# Reading a minibinder interface with a putative nickel-responsive regulator

The starting design is a 65-residue minibinder that sets a helix and a strand against its target, a putative nickel-responsive regulator from the Asgard group.

Target sequence: MVLKRFGVSIPEDLLKDFDRQVEERGYVGRSEALRDAMRLYISQYDWESGKKQVTASLNIVYSHKPKVMADLIKVQHSSEAHVISTVHVHISKTHCLEVITLRGSKEAILKLANTISGITGIEYSRLFTFSLPDDNNVHTHSH

Starting design: PAILEVDNRGQNPENWEVMYRIDARAAEAGVLADKFYVAGDIVTIEFDPDDRATVERVAEEVLAE

A model of the two together, with the target as the first chain:
Amino acid sequence: MVLKRFGVSIPEDLLKDFDRQVEERGYVGRSEALRDAMRLYISQYDWESGKKQVTASLNIVYSHKPKVMADLIKVQHSSEAHVISTVHVHISKTHCLEVITLRGSKEAILKLANTISGITGIEYSRLFTFSLPDDNNVHTHSH
Amino acid sequence: PAILEVDNRGQNPENWEVMYRIDARAAEAGVLADKFYVAGDIVTIEFDPDDRATVERVAEEVLAE
């Protein structure tokens, strides 16, 4: 492994916030934390340019109402994405947190995530995507 | 918490749909389970032990549909 050095100009407040995260996350130093941040950024770019099958987690918070759940069933039935697993938690008497693990093409996953986000009663929606490393590219890591 | 595992066998309805149906049916019976877990052919339900009879009945009803 060959290490390279380069310099950056960073706003003071941003660097202070970054340094706090470096310490809180248990990194040895800035370089280790920055390499992880760079890997995360690169991983997002590969997702945007790739055409392969991907794995994603869709995280939603919604009102626990029959209509919302009926709409969720309908949308998932019509989707080309494959639902691998689901975790559904009642975080209060009125709201659910749900994590839906998905496999499919980028297009299918984005379409499903966007359609769910538009359901009346979905109050929060966040999609996280992961590409599986190729057999010959084991340096890409997700956190 | 009490746990019930429901084996959907990967048949109709889909395991994730079974989860929603059990949740909705339990709520109609006045029970709000703590969480649901869908992996492979198994729906796992965590709930208050006092609600076991209701959760088991509801799960059986949904699977019979």
């Amino acid at each position: 492994m060959v290490l390279k050095r380069f310099g950056v100009s960073i706003p003071e407040d941003l660097l202070k916030d970054f340094d706090r995260q470096v310490e809180e996350r248990g990194y040895v130093g800035r370089s280790e934390a920055l390499r992880d941040a760079m890997r995360l950024y690169i991983s997002q770019y590969d997702w945007e340019s790739g055409k392969k099958q991907v794995t994603a987690s869709l995280n939603i918070v919604y009102s626990h109402k029959p209509k919302v759940m009926a709409d969720l069933i309908k949308v998932q039935h019509s989707s080309e994405a494959h639902v691998i697993s689901t975790v559904h938690v009642h975080i209060s008497k009125t709201h659910c947190l749900e994590v839906i693990t998905l496999r499919g093409s980028k297009e299918a996953i984005l379409k499903l995530a966007n359609t769910i986000s538009g359901i009346t009663g979905i109050e929060y929606s966040r999609l996280f995507t992961f590409s599986l490393p190729d057999d010959n590219n084991v340096h890409t890591h997700s956190h | 918490p009490a746990i019930l595992e429901v084996d959907n066998r990967g048949q109709n309805p889909e395991n994730w749909e079974v989860m929603y149906r059990i949740d909705a049916r339990a709520a109609e019976a006045g029970v709000l389970a703590d969480k649901f877990y869908v992996a492979g052919d198994i729906v796992t339900i965590e709930f208050d032990p006092d609600d076991r009879a209701t959760v088991e009945r509801v799960a059986e009803e949904v699977l019979a549909e």

The binder's second strand pairs with a target strand, joining the backbones of binder D34, F36 and V38 to those of target H90, H88 and T86. On the binder's first helix, W16, E17 and Y20 meet the target helix bearing I73, Q76 and H77, while binder M19 and D23 reach the area around target H88.

All structures and binding outcomes here are predictions, with no experimental measurements behind them. Each mutant is compared with the parent sequence, meaning the best design up to that point, and every change is in the binder.

1. Binder E14, in a loop, and N15, in the first helix, have no stable contact with the target. What do E14P and N15T do together?

Prediction: Predicted affinity rises, and both changes enter the parent sequence. P14 rests against target H77, while T15 stays out of contact. The new contact or a stiffer lead-in to the helix may help, but the two changes cannot be credited separately.

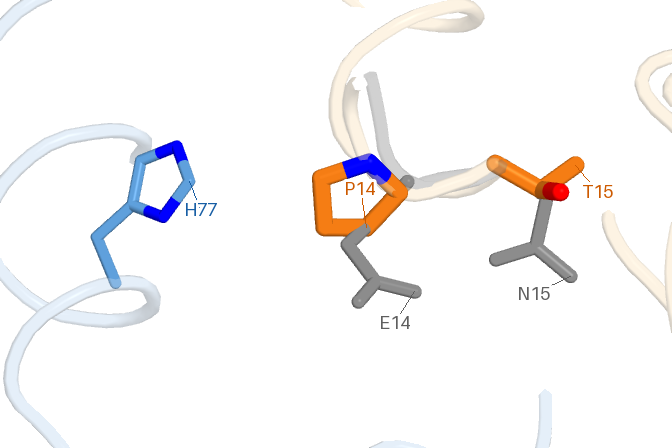
E14P and N15T beside target H77, with old side chains gray, new ones orange and target residues blue. Dashes in these pictures mark polar contacts in a single prediction; the text follows the consensus of the predictions, so the two can differ.

2. Y37, on the binder's pairing strand, lies against target V87. How does Y37T fare?

Prediction: This mutant is a better predicted binder and becomes the parent sequence. T37 only grazes target T86 and V87, so added contact does not explain the gain. Threonine branches at its beta carbon, a shape that suits strands and may steady the pairing.

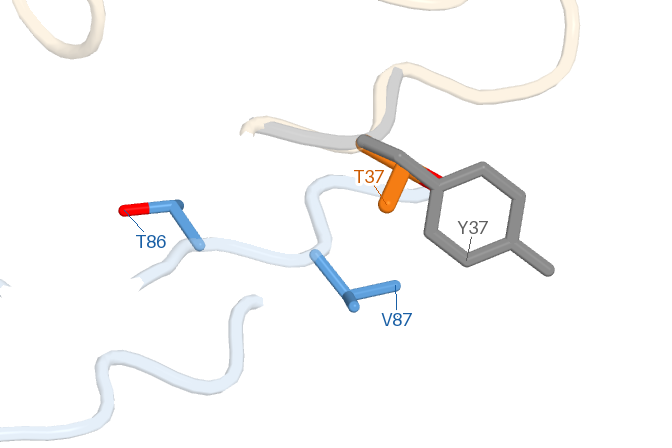
Y37T with target T86 and V87.

3. E17, on the binder helix, touches target I73 and H77 and hydrogen-bonds to the histidine. What follows from E17V?

Prediction: Predicted affinity falls sharply, so E17 stays. The mutant cannot be placed reliably on the target. Valine's side chain cannot form a hydrogen bond and is a poor fit for helices, and either could contribute.

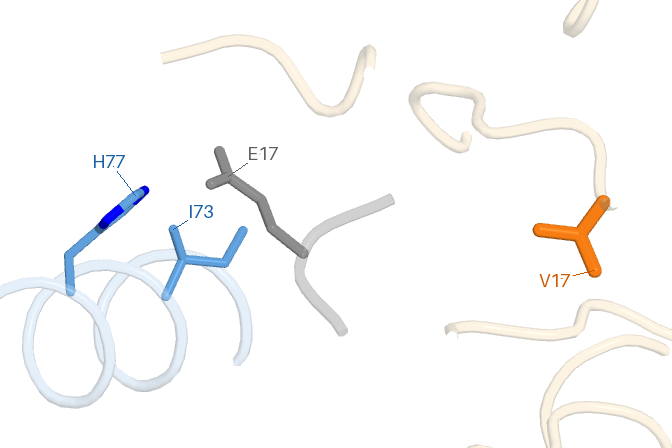
E17V laid onto the parent's pose, with target I73 and H77.

4. Binder L32 sits in a loop against target K93. What if L32S accompanies E17V, which again replaces the glutamate facing target I73 and H77?

Prediction: The predicted effect is strongly negative, and neither change is kept. V17 touches only I73, S32 hydrogen-bonds to target H90, and binder D23 loses its packing against target H88. The serine's bond apparently cannot offset what is given up.

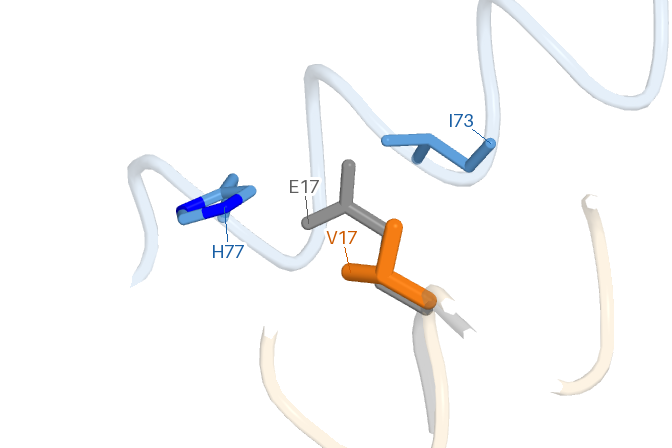
E17V in the double mutant, with target I73 and H77.

5. In the binder's loops, P14 leans on target H77 and A33 brushes target H90. Where do P14T and A33S take the design?

Prediction: The result is a far poorer predicted binder, and the parent sequence stands. T14 has no lasting target contact, while S33 brushes H90 as alanine did. That suggests losing the proline is costly, although it is not tested alone.

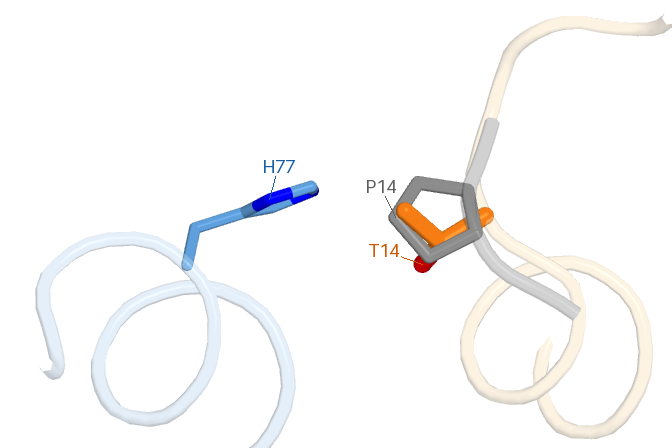
P14T beside target H77.

6. Binder T37 makes only glancing contact with target T86 and V87. What happens with T37W?

Prediction: Predicted affinity falls steeply, and T37 is retained. The binder shifts on the target, W37 finds no stable partner, and binder D23 stops packing against target H88. A bulky ring may be hard to accommodate while the strands stay paired as before.

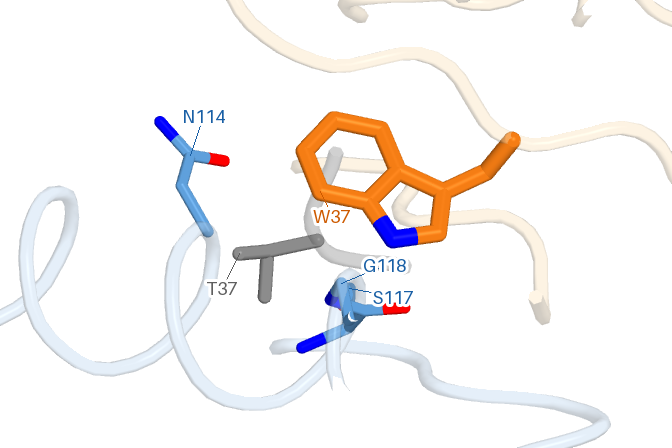
T37W with the parent binder laid onto the new pose, showing target N114, S117 and G118.

7. W16, on the binder helix, spreads across target I73, Q76, H77 and V83. How does W16Y compare?

Prediction: Predicted affinity is essentially unchanged, and the parent sequence keeps W16. Y16 contacts Q76 and V83 and hydrogen-bonds to the backbone of Q76 and H77, while binder P14 loses touch with H77. The polar bonds plausibly compensate for reduced packing.

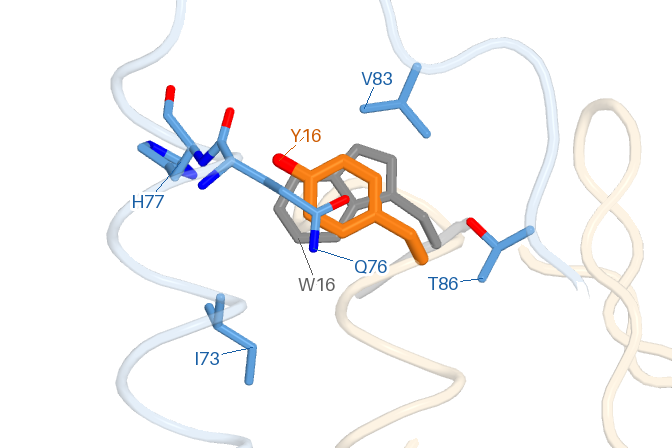
W16Y among target I73, Q76, H77, V83 and T86.

8. Binder Y20 nestles among target M69, L72, I73 and E98, hydrogen-bonding to Q76 and E98, while binder K35 meets target V89 from the strand. What do Y20H and K35Y bring?

Prediction: A large fall in predicted affinity rules out the pair. H20 keeps only I73 and the bond to E98, Y35 still meets V89, and binder P14 parts from target H77. The shorter ring at position 20 is the likelier cause, though it is not isolated.

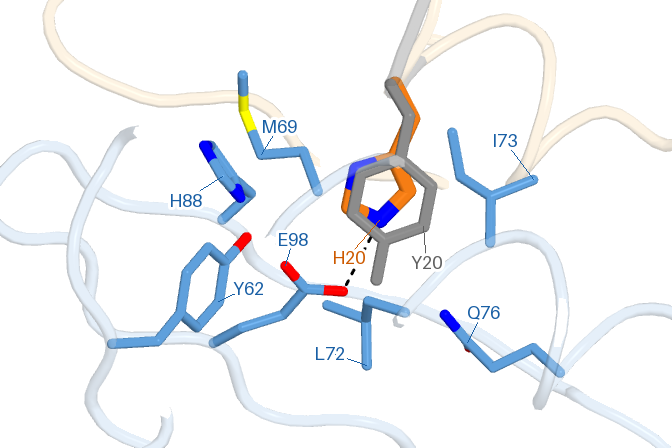
Y20H with target residues including M69, L72, I73, Q76 and E98.

9. A helical turn apart, binder E17 and Y20 both touch target I73, the first bonding to H77 and the second to Q76 and E98. What is the effect of E17Y with Y20W?

Prediction: The predicted effect is heavily negative, and both changes are dropped. No dependable binding arrangement emerges. Two enlarged side chains may crowd the target helix and disrupt the hydrogen bonds there.

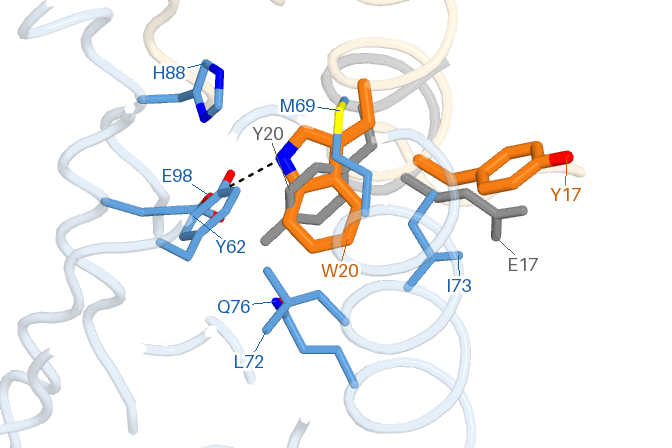
Y20W and E17Y with target residues including M69, I73, Q76 and E98.

10. On the binder helix, M19 covers target T86 and H88, and D23 hydrogen-bonds to target H64, H88 and H90. How does the design respond to M19G and D23L?

Prediction: It becomes a much poorer predicted binder, leaving the parent sequence in place. Its position on the target is uncertain. Glycine removes a packing side chain and can loosen a helix, while leucine cannot hydrogen-bond to the histidines, so either may be responsible.

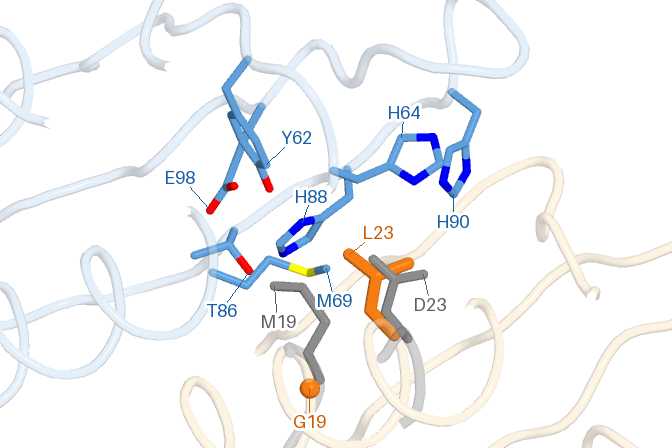
D23L and M19G with target residues including H64, T86, H88 and H90.

11. Neither P13, in a binder loop, nor R21, on the helix, touches the target consistently. What comes of P13R and R21W?

Prediction: The predicted effect is positive, and both changes are carried forward. W21 settles against target I73, while R13 makes no stable contact. Extra cover for the hydrophobic isoleucine is a plausible reason, though the loop change may contribute too.

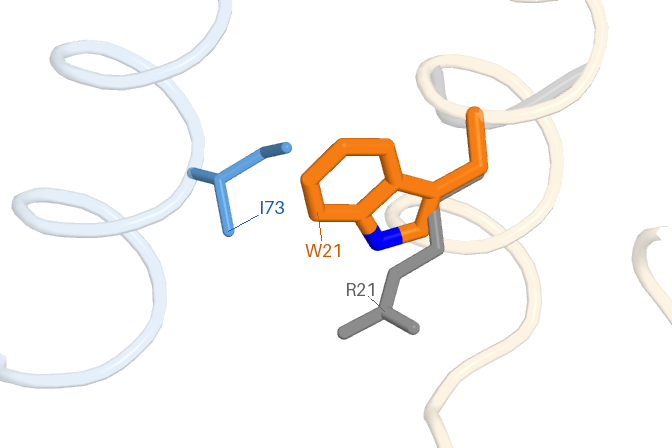
R21W beside target I73.

12. Binder W16 still spans target I73, Q76, H77 and V83. What does W16I do?

Prediction: Predicted affinity falls a long way, so W16 remains. I16 touches target T86 instead, and binder K35 gains target V87, but binder E17 loses its hold on target H77 and binder D23 loses a contact the parent makes with target M69. Since tyrosine is tolerated, this site seems to need an aromatic ring's reach.

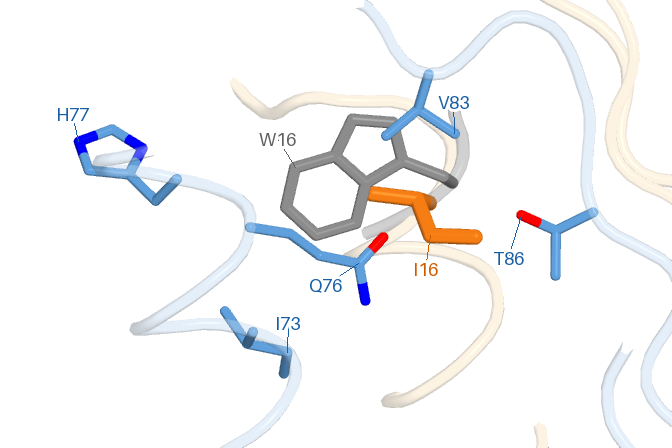
W16I among target I73, Q76, H77, V83 and T86.

13. Binder D23 bonds to target H64, H88 and H90, and F36 lays its ring on H88 from the binder strand. How do D23T and F36Q fare?

Prediction: This is a far poorer predicted binder and is set aside. T23 touches target M69 and H88 without bonding to the histidines, and Q36 keeps only the backbone pairing. Binder L32 gains target H90, while binder K35 loses target V89. Both changes strip interactions from the histidine cluster, which probably explains the result.

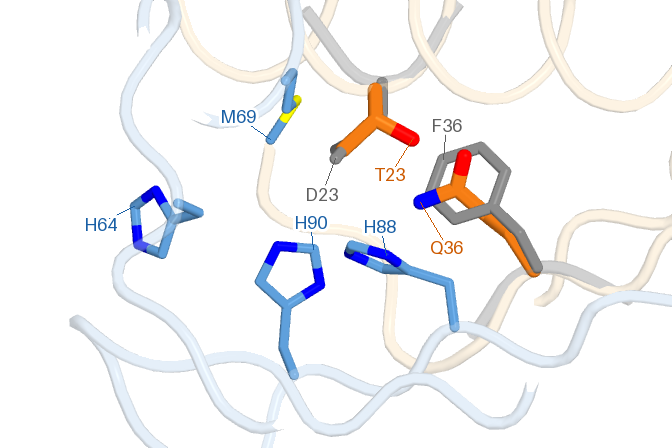
D23T and F36Q with target H64, M69, H88 and H90.

14. Binder A33 skims target H90, and binder T37 skims target T86 and V87. What happens with A33P and T37V?

Prediction: The predicted effect is about neutral, and the parent sequence is unchanged. P33 remains at the fringe of H90, while V37 sits against V87. Valine is beta-branched like threonine, which fits the idea that this shape suits the strand.

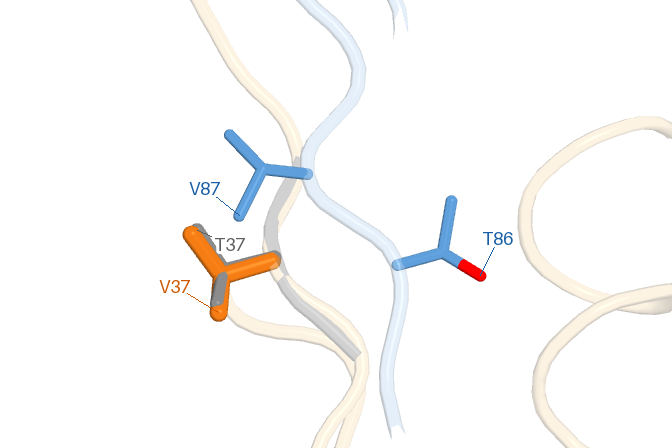
T37V with target T86 and V87.

15. Binder E17 lies against target I73 and hydrogen-bonds to H77. How does E17P compare?

Prediction: Predicted affinity falls, and the change is not kept. P17 has no steady partner, and contacts from binder W21 to target I73 and binder D23 to target M69 disappear. Losing the H77 bond likely matters, but the contacts do not explain why proline costs less than valine did in an earlier parent.

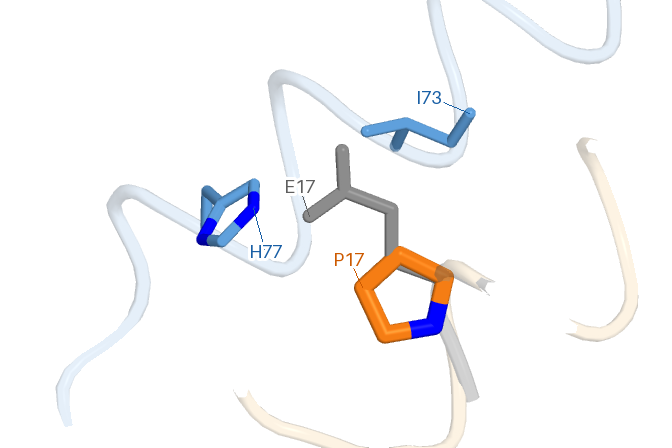
E17P beside target I73 and H77.

16. Binder Y20 fits among target M69, L72 and I73 while bonding to Q76 and E98, and binder L32 touches target K93. What do Y20R and L32R produce?

Prediction: The predicted effect is strongly negative, so neither is adopted. R20 keeps L72, I73 and the Q76 bond and forms a salt bridge with E98, but loses M69. R32 touches target H90 and K93, bonding to the latter's backbone. Binder A24 gains M69 and the A33 backbone bonds to H90, whereas binder D23 loses both of those partners and P14 loses target H77. The cost of burying a charge in place of a ring may outweigh the new interactions.

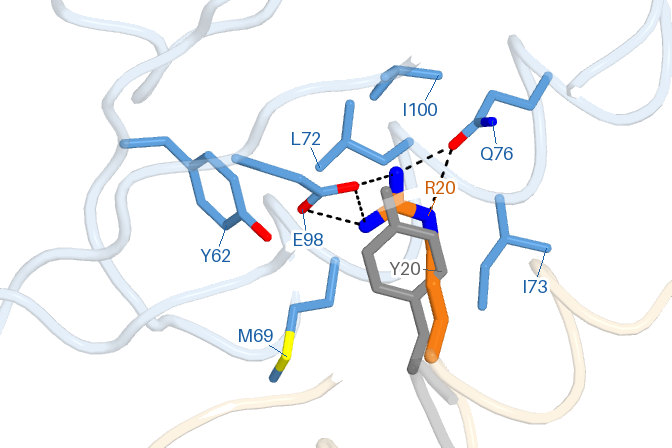
Y20R with target residues including M69, L72, I73, Q76 and E98.

17. On the binder strand, T37 lightly touches target T86 and V87. What follows from T37F?

Prediction: The mutant is a poorer predicted binder, and T37 stays. F37 rests on V87, as the starting tyrosine did. Every aromatic residue tried here trails threonine, suggesting that a compact, strand-friendly shape counts for more than this contact.

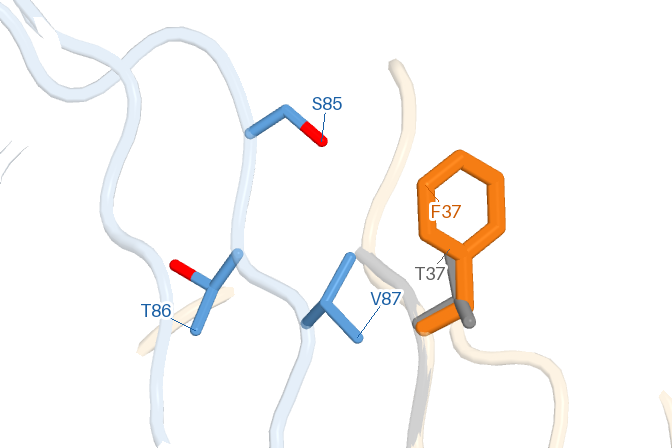
T37F with target S85, T86 and V87.

18. Binder E17 engages target I73 and H77, and binder K35 lies along target V89. What is the effect of E17Q with K35H?

Prediction: Predicted affinity falls, and the parent sequence holds. Q17 touches only I73, while H35 keeps V89. Binder W21 loses target I73, binder D23 loses target M69, and the binder's V38 backbone loses a bond to target S85. Glutamine nearly matches glutamate in size, so the charge may help hold H77, though K35H could share the blame.

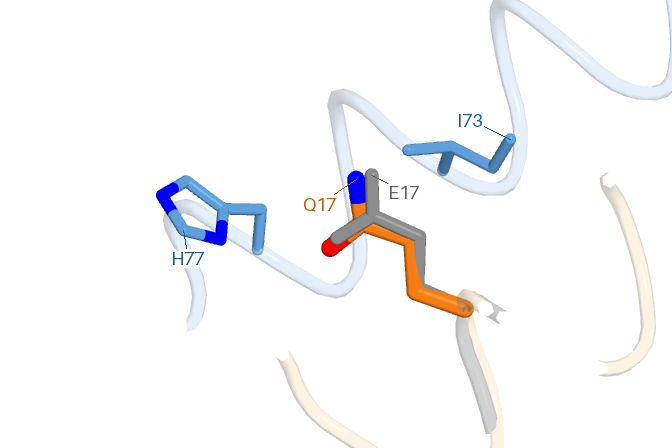
E17Q beside target I73 and H77.

19. Binder W21 covers target I73, while V38 rests on target T86 and bonds through its backbone to S85 and T86. How do W21Y and V38G fare?

Prediction: Predicted affinity falls greatly, and both changes are discarded. The complex has no trustworthy arrangement from which to read contacts. Glycine may loosen the pairing strand, and the smaller ring may cover I73 less well.

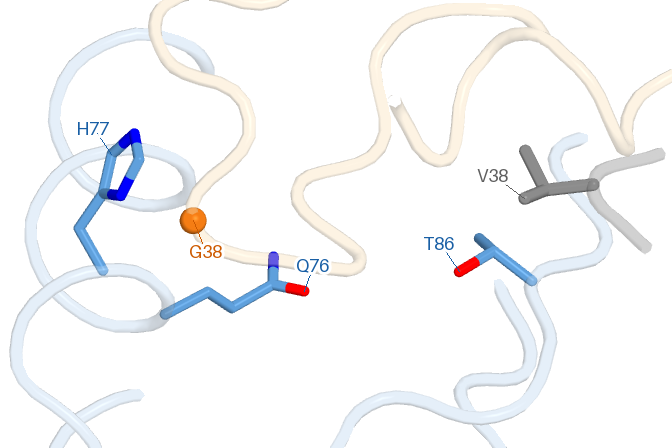
V38G laid onto the parent's pose, with target Q76, H77 and T86.

The best design in the series is mutant 11, which carries P13R, E14P, N15T, R21W and Y37T. It is a far better predicted binder than the start, and its interface is modelled with confidence.

Final design: PAILEVDNRGQNRPTWEVMYWIDARAAEAGVLADKFTVAGDIVTIEFDPDDRATVERVAEEVLAE

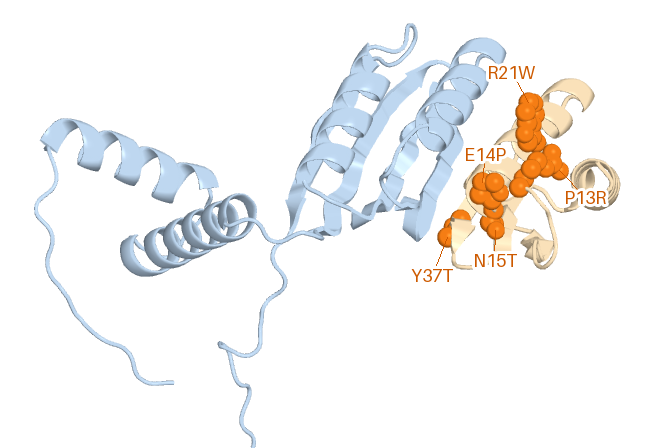
The whole final complex, with the target pale blue, the binder pale orange and side chains that differ from the start as orange spheres.

Against the target helix, the predictions favor aromatic side chains alongside well-placed polar groups. Binder position 16 takes tryptophan or tyrosine. Position 20 does best with tyrosine, which combines hydrophobic packing with bonds to target Q76 and E98, and position 17 with glutamate, which holds target H77. Binder P14 and W21 extend this patch over target H77 and I73, although each arrives with a second change.

Along the target strand, the predictions favor intact backbone pairing through binder positions 34, 36 and 38, with a small beta-branched residue at 37. They also favor keeping binder D23 among the target histidines and the hydrophobic M19, F36 and V38 over target T86 and H88, though that evidence comes from paired changes. The things to avoid are aromatic rings at 37, a short aliphatic side chain at 16, replacements for E17 or Y20, and probably glycine within the binding helix or strand.